User: The target is Photosystem I assembly BtpA from Thermoproteota.

Target sequence: MRELLAIEGKPVIGVVHLPPLPGSPRFSGNLEDVIERAVSDAKALEEGGVDAVIVENYGDAPFAVRVREPETIAAMTVVVREVVRSVSIPVGVSLLRNSGPEAVAVAYASGAAFIRVNALCEARVAPEGILEPVAREVELKRRLLGWKGLVLADIDVKHSLPLGEGYNPRLAAREVLHRCKPDALVVTGARTGEAPEPGYVAVIREAVPHAKLLLGSGVTPDNIRLYWRLVDGFIVGSYFKKDGVTTNPVDPQRVERLMRIVERLRQG

Starting nanobody, numbered sequentially: EVQLVESGGGLVQTGDSLRLSCAASGSIFDNKLFAWFRQAPGKQRELVARVNSVGKTVYADFAKVRFTISRDTAKQTVYLQMSSLRPEDTAVYYCAVFIGPNIYWGQGTQVTVSS

This is the structural model for those sequences.
Amino acid sequence: MRELLAIEGKPVIGVVHLPPLPGSPRFSGNLEDVIERAVSDAKALEEGGVDAVIVENYGDAPFAVRVREPETIAAMTVVVREVVRSVSIPVGVSLLRNSGPEAVAVAYASGAAFIRVNALCEARVAPEGILEPVAREVELKRRLLGWKGLVLADIDVKHSLPLGEGYNPRLAAREVLHRCKPDALVVTGARTGEAPEPGYVAVIREAVPHAKLLLGSGVTPDNIRLYWRLVDGFIVGSYFKKDGVTTNPVDPQRVERLMRIVERLRQG
Amino acid sequence: EVQLVESGGGLVQTGDSLRLSCAASGSIFDNKLFAWFRQAPGKQRELVARVNSVGKTVYADFAKVRFTISRDTAKQTVYLQMSSLRPEDTAVYYCAVFIGPNIYWGQGTQVTVSS
């Protein structure tokens, strides 16, 4: 099971950023267009050589802390299922803002191989409200359904502040791994499209030298070398989009450009 | 149903070449990620190489110079061409296909490389 994302050569996970889903504030009324866009983006990512894709309800902003709408969960499941059927590489689910238990259900029903959870094992203050840790609920749902996919957990996640003062990234990384046992940690900068400082990533790497660590925002051809020896893989969203704009379709030329650099770095 | 049948293993000498085949039966060969893994006695199973449906490949460090993975959609077969074989390549070689969170394995084919 770990082999899905423990790919030799540091996996690159491409993000499929969905237009608004049914039940979200900005839904335009056409689920088939959402499906078509998701499949087209996933195929472009695979063609460019990414190792996995993750499907994310990015267009549902402003987000609920937890998605409760049956129509959103149902629609997300259909979209992820069509992506799973359309590409050969592993497909993951990111259900914003912190819908980890719901993402397990979606992943199970659609055939997805992993999920990403923004606040699995931490409490955060965010524009959506207080993100409460969902690790217990996620584990109960995994056991209920027999879902054996991977859980990727953000720490100090973008677009949020710690609940309280004195956030210690070393302690946070160790506690999340020890208490909640995700398959990997994800480190982000402050916002979508921004990379964390390399020194910040290095502190986390030193604290958890044997853990799987993924860089979860802001990766570009110009900066990926700075992180290559610090992390075990990359989640790449905004760079792969036309003009680097997160809401645009995937640009195959940008995928190829980054993946050529990745191939050279994998060679040594 | 998906079944994977490996063939082409055997006893060879150091320096020899060998081609392993993995025939995929069932209705869903197309659009799947395939891989070769190996397991030496007393060791954990490890990735050798994988190939996605558009032909992109990834190799383990020990394999990237000496081994080549390929797929033939018409024959529904995945190959592992191994060259310059060494005694440390002795292992059972497994074909695998990835479907959702699951990995489906063949029964394996033994490769033994003598000194």

Model: All structures and outcomes here are a model's predictions, plausible but never checked by measurement.

User: What does p.Leu33Arg do in the nanobody's CDR1?

Model: It brings a large predicted loss. Leu33 rests against the target's Ser88 and Pro90, whereas the arginine variant finds no reliable pose. A long, charged side chain probably suits this snug spot poorly.

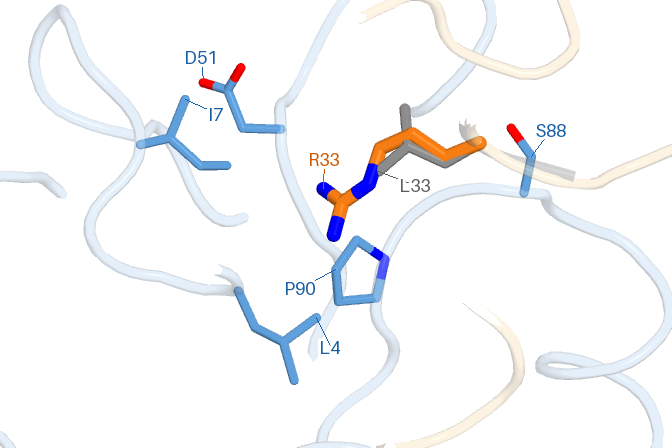
Close-up of p.Leu33Arg overlaid on the parent's pose, with the old side chain gray, the new one orange, and target residues, including Ser88 and Pro90, blue. In every panel, a dashed line is a polar contact in that particular model; the text follows the consensus of the predictions, so the two can differ.

User: And p.Val54Leu, in CDR2?

Model: It is predicted to bind far worse. Val54 lies against Glu46 in a target helix, and with leucine the placement becomes uncertain. Both are hydrophobic, so the extra length or different branching may be responsible.

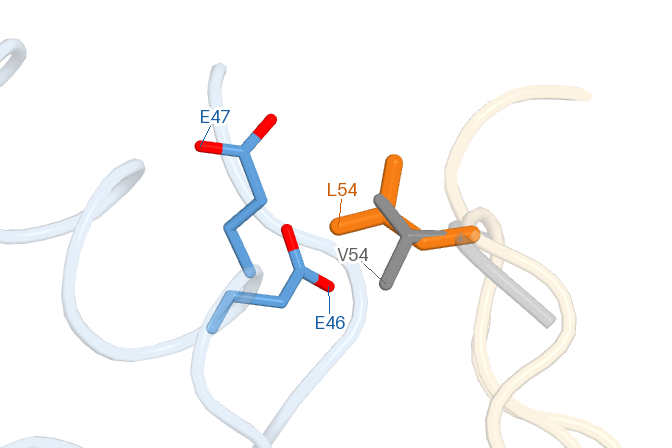
Position 54 with p.Val54Leu, beside target Glu46 and Glu47.

User: How does p.Asn31Lys fare in CDR1?

Model: It underperforms in silico. Asn31 hydrogen-bonds to the target's Arg85 backbone and touches Val87. Lysine only grazes that stretch, apparently unable to replace the short amide's bond.

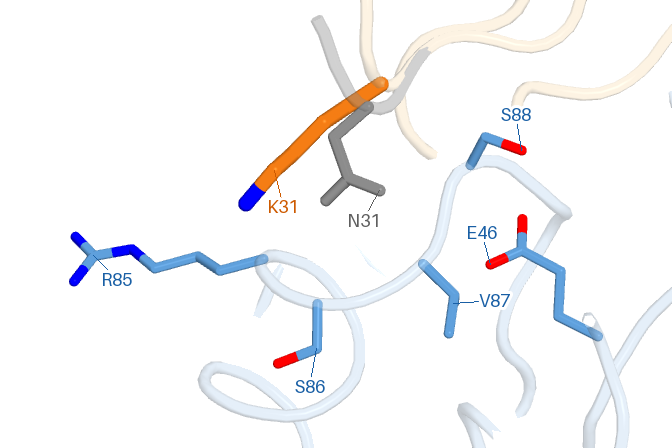
The p.Asn31Lys substitution near target Arg85, Val87 and Ser88.

User: What about p.Asn31Phe?

Model: The predicted loss is large, and no dependable pose emerges. Phenylalanine cannot donate a side-chain hydrogen bond to the target's Arg85 backbone, and its ring may be too bulky.

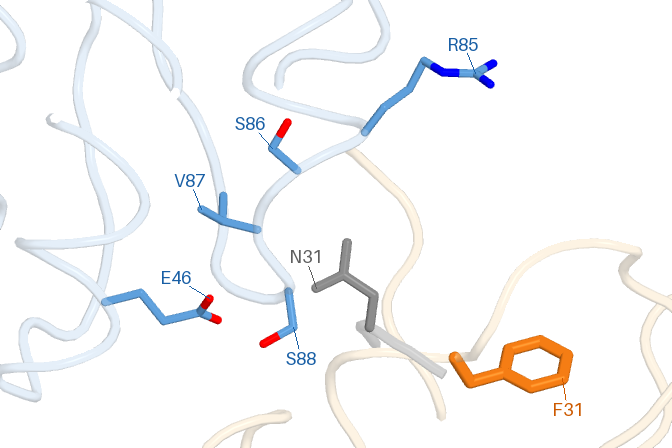
An overlay of p.Asn31Phe on the parent's pose, by target Arg85 through Ser88.

User: And p.Asn31His?

Model: It is predicted to impair binding, with the pose left in doubt. Histidine can donate a hydrogen bond, but perhaps not with the geometry asparagine offers the target's Arg85.

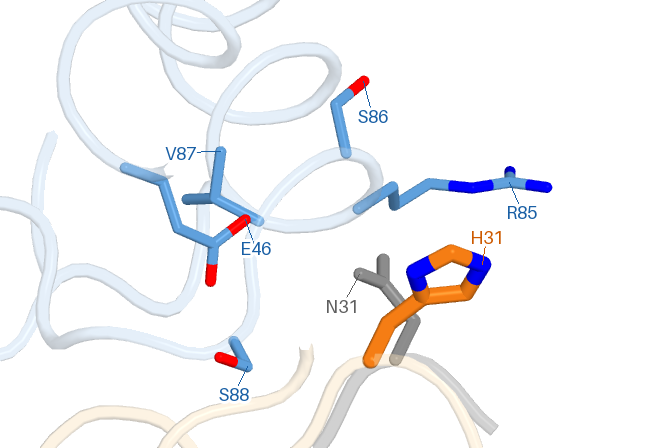
The p.Asn31His substitution alongside target Arg85 through Ser88.

User: What happens with p.Lys56His in CDR2?

Model: This gives a predicted gain and becomes the parent. Lys56 simply leans on the target's Gly49. Histidine keeps that contact and adds a hydrogen bond to the target's Glu47 backbone, plausibly because its ring holds a donor in place better than flexible lysine. Meanwhile, binder Arg50 loses contact with target Ile7 and approaches the similarly charged Arg266.

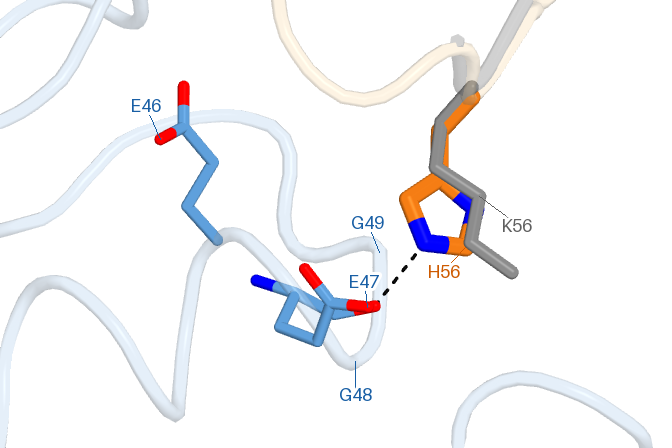
Close-up of p.Lys56His with target Glu47 and Gly49.

User: What does p.Arg50Asn do, also in CDR2?

Model: It is predicted to bind much worse, without a trustworthy pose. Arg50 forms a salt bridge with the target's Asp51, which short, neutral asparagine cannot make. That seems to outweigh any relief from repulsion by target Arg266.

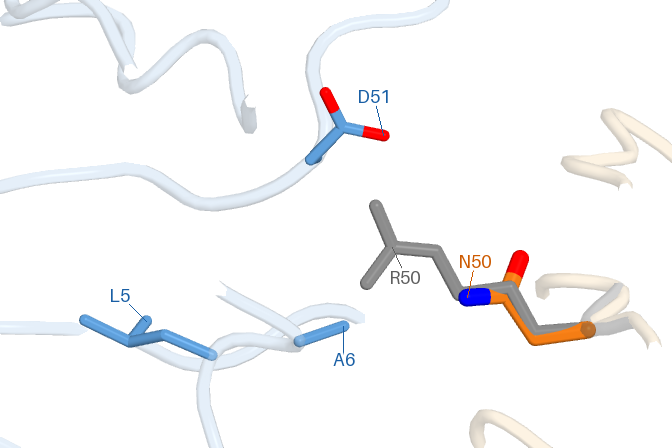
The p.Arg50Asn variant laid onto the parent's pose near target Asp51.

User: And p.Ser53Ala, in the same loop?

Model: It outperforms the parent in silico and is carried forward. Ser53 hydrogen-bonds to target Glu46 and Ser88. Alanine keeps only the backbone bond to Ser88, while binder Asn31 gains contact with that residue. The hydroxyl's bonds may not repay the cost of stripping away its water.

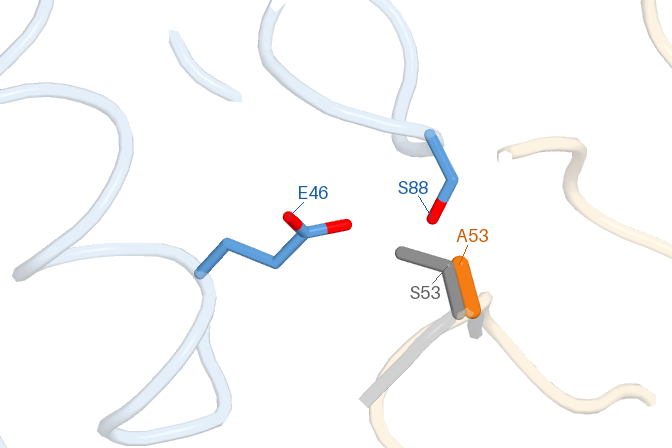
Position 53 with p.Ser53Ala, near target Glu46 and Ser88.

User: How about p.Pro101Leu in CDR3?

Model: A large loss is predicted. Pro101 brushes several target residues, including Gly111 through Ala113. Leucine settles against Ala113, but binder Asn31 loses contact with target Ser88, and binder Leu33 with Pro90. Proline's rigidity may help keep the interface aligned.

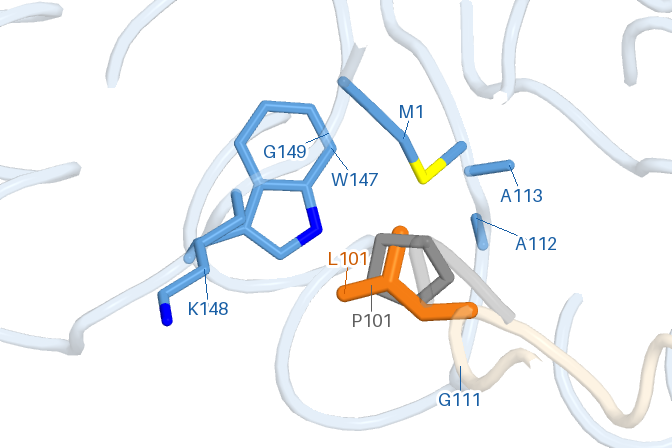
The p.Pro101Leu substitution by target Gly111, Ala112 and Ala113.

User: What comes of p.Thr57Tyr in CDR2?

Model: It is predicted to bind worse. Thr57 only skims the target's Glu263, and tyrosine finds no lasting partner. Such marginal contacts do not explain the decline.

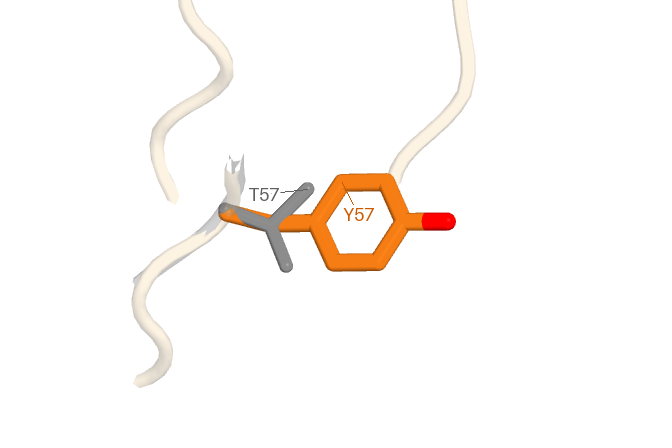
Close-up of p.Thr57Tyr, with no target residue near enough to draw.

User: Back in CDR1, what about p.Asn31Thr?

Model: It underperforms in silico. The parent's asparagine bonds to the target's Arg85 backbone and touches Ser88, while threonine makes only glancing contact with Val87 and Ser88. Its hydroxyl may fall short of the amide's reach.

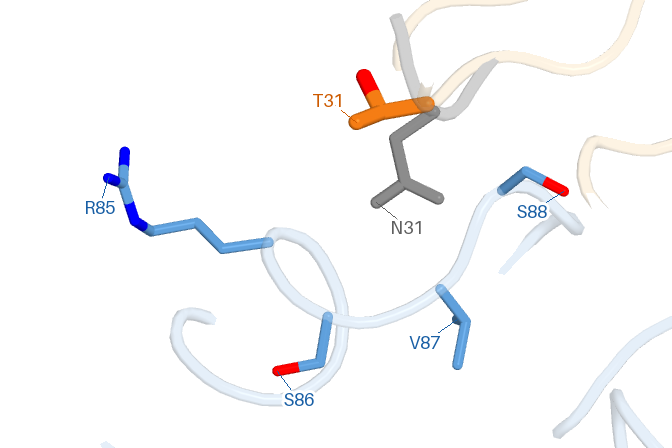
The p.Asn31Thr substitution beside target Arg85 through Ser88.

User: And p.Gly100Leu in CDR3?

Model: This step is predicted to impair binding severely, leaving no convincing pose. Gly100 lightly touches target Leu4 and Gly111 through Ala113. Leucine may crowd that space or disfavor a backbone turn that glycine allows.

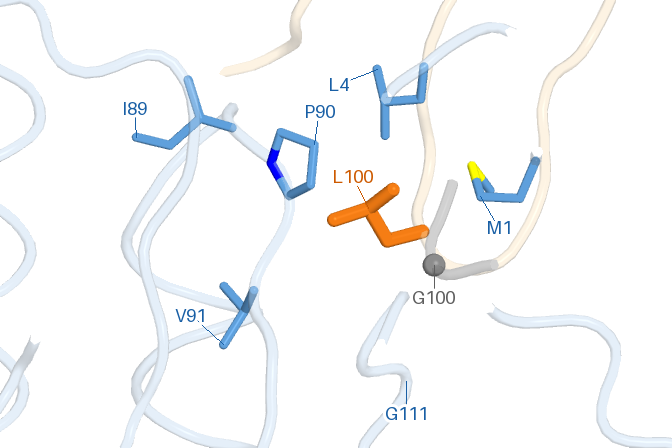
Close-up of p.Gly100Leu among target Leu4, Pro90 and Gly111.

User: What does p.Ala53Leu do?

Model: It brings a large predicted loss. Leucine retains the backbone bond to target Ser88 and adds packing against Glu46, Val87 and Ser88. However, binder Leu33 shifts from target Pro90 to Ser88, while binder Asn31 and Asn52 lose their contacts with Ser88 and Ile89, respectively. The bulk seems to displace its neighbors.

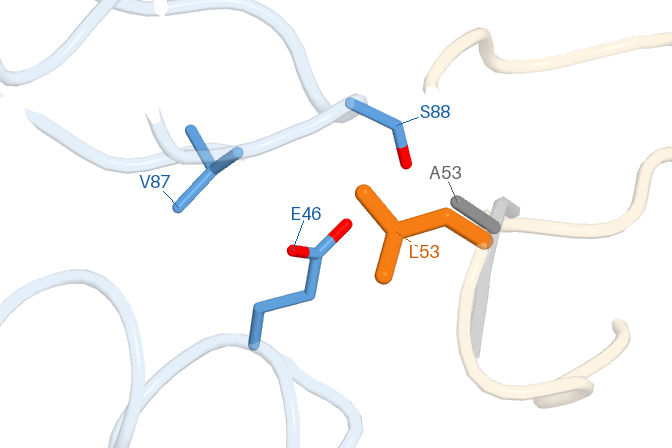
The p.Ala53Leu substitution against target Glu46, Val87 and Ser88.

User: How does p.Arg50Asp fare?

Model: It falls far short of the parent in silico, and its placement is unreliable. Aspartate puts a negative charge where arginine pairs with the target's Asp51. Together with the asparagine result, this suggests the salt bridge matters.

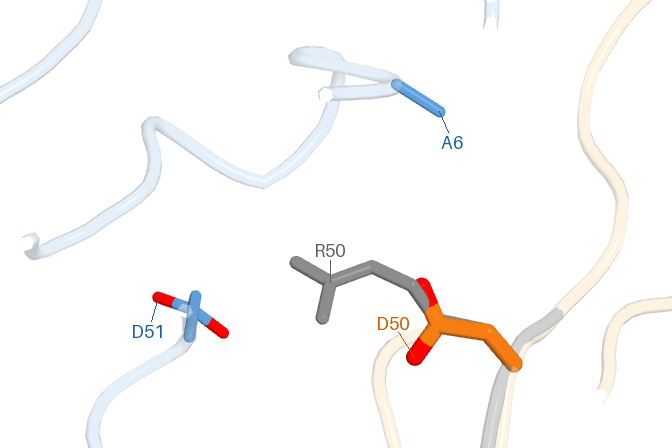
An overlay of p.Arg50Asp on the parent's pose, near target Asp51.

User: And p.Asn31Val?

Model: It is predicted to bind far worse, with no settled pose. Valine's side chain cannot bond to the target's Arg85 backbone. Like phenylalanine, it fares worse than the polar replacements, suggesting that this position prefers polarity.

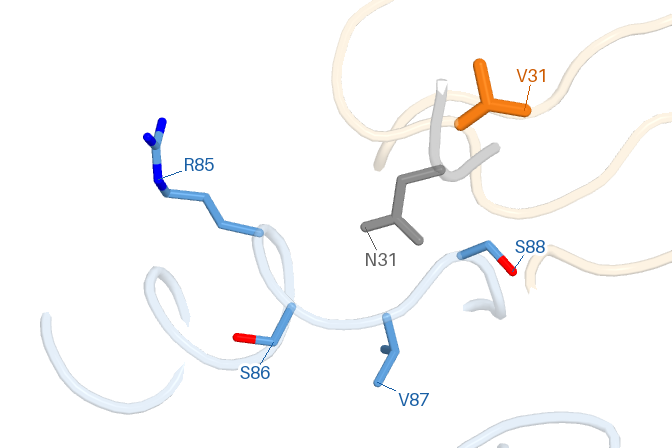
The p.Asn31Val variant superposed on the parent's pose, by target Arg85 through Ser88.

User: What about p.Ile103Leu in CDR3?

Model: It is predicted to improve binding and is kept. Ile103 sits against the target's Glu3 and Leu4, whereas leucine only brushes Met1 and Leu4. Binder Phe98 gains contact with target Met1, and binder Leu33 trades Pro90 for Ser88 and Ile89. Binder Asn31 loses both its Arg85 bond and its Ser88 contact. The benefit may therefore come from repacking elsewhere.

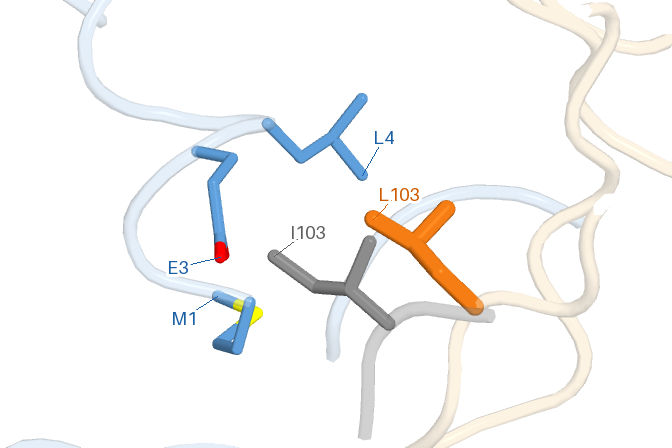
Close-up of p.Ile103Leu with target Met1, Glu3 and Leu4.

User: Which design is best overall?

Model: The one carrying p.Ser53Ala/p.Lys56His/p.Ile103Leu. It is predicted to bind far better than the start, and its interface is modelled with confidence.

Final sequence: EVQLVESGGGLVQTGDSLRLSCAASGSIFDNKLFAWFRQAPGKQRELVARVNAVGHTVYADFAKVRFTISRDTAKQTVYLQMSSLRPEDTAVYYCAVFIGPNLYWGQGTQVTVSS

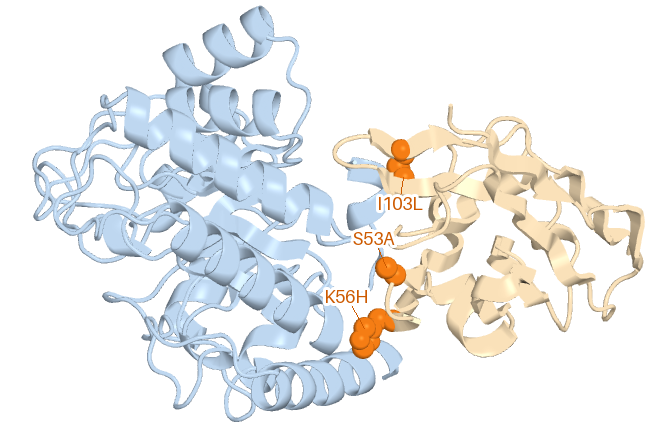
The final complex, with the target pale blue, the binder pale orange and the substituted side chains as orange spheres.

User: What does this target want from a binder?

Model: The predictions favor hydrophobic cover for the target's N-terminal stretch and its Ser88 to Pro90 loop. Binder Leu33 and Phe98 span the two, both touching Leu4 and Ile89. Binder Phe37 meets Glu3, while Leu47 and Val58 cover Ile7. At binder position 103, leucine is preferred to isoleucine.

The favored polar anchors are binder Arg50, paired with target Asp51, and hydrogen bonds involving the backbone: binder His56 to the target's Glu47, Lys64 to Arg266, and Ala53's own backbone to Ser88. Asparagine beats every replacement tried at binder position 31, although its bond is absent from the final model.

The predictions also favor keeping the binder's Ala53, Val54, Thr57, Gly100 and Pro101 compact. They argue against added bulk there, arginine at 33, nonpolar side chains at 31, and giving up the long, positive side chain at 50.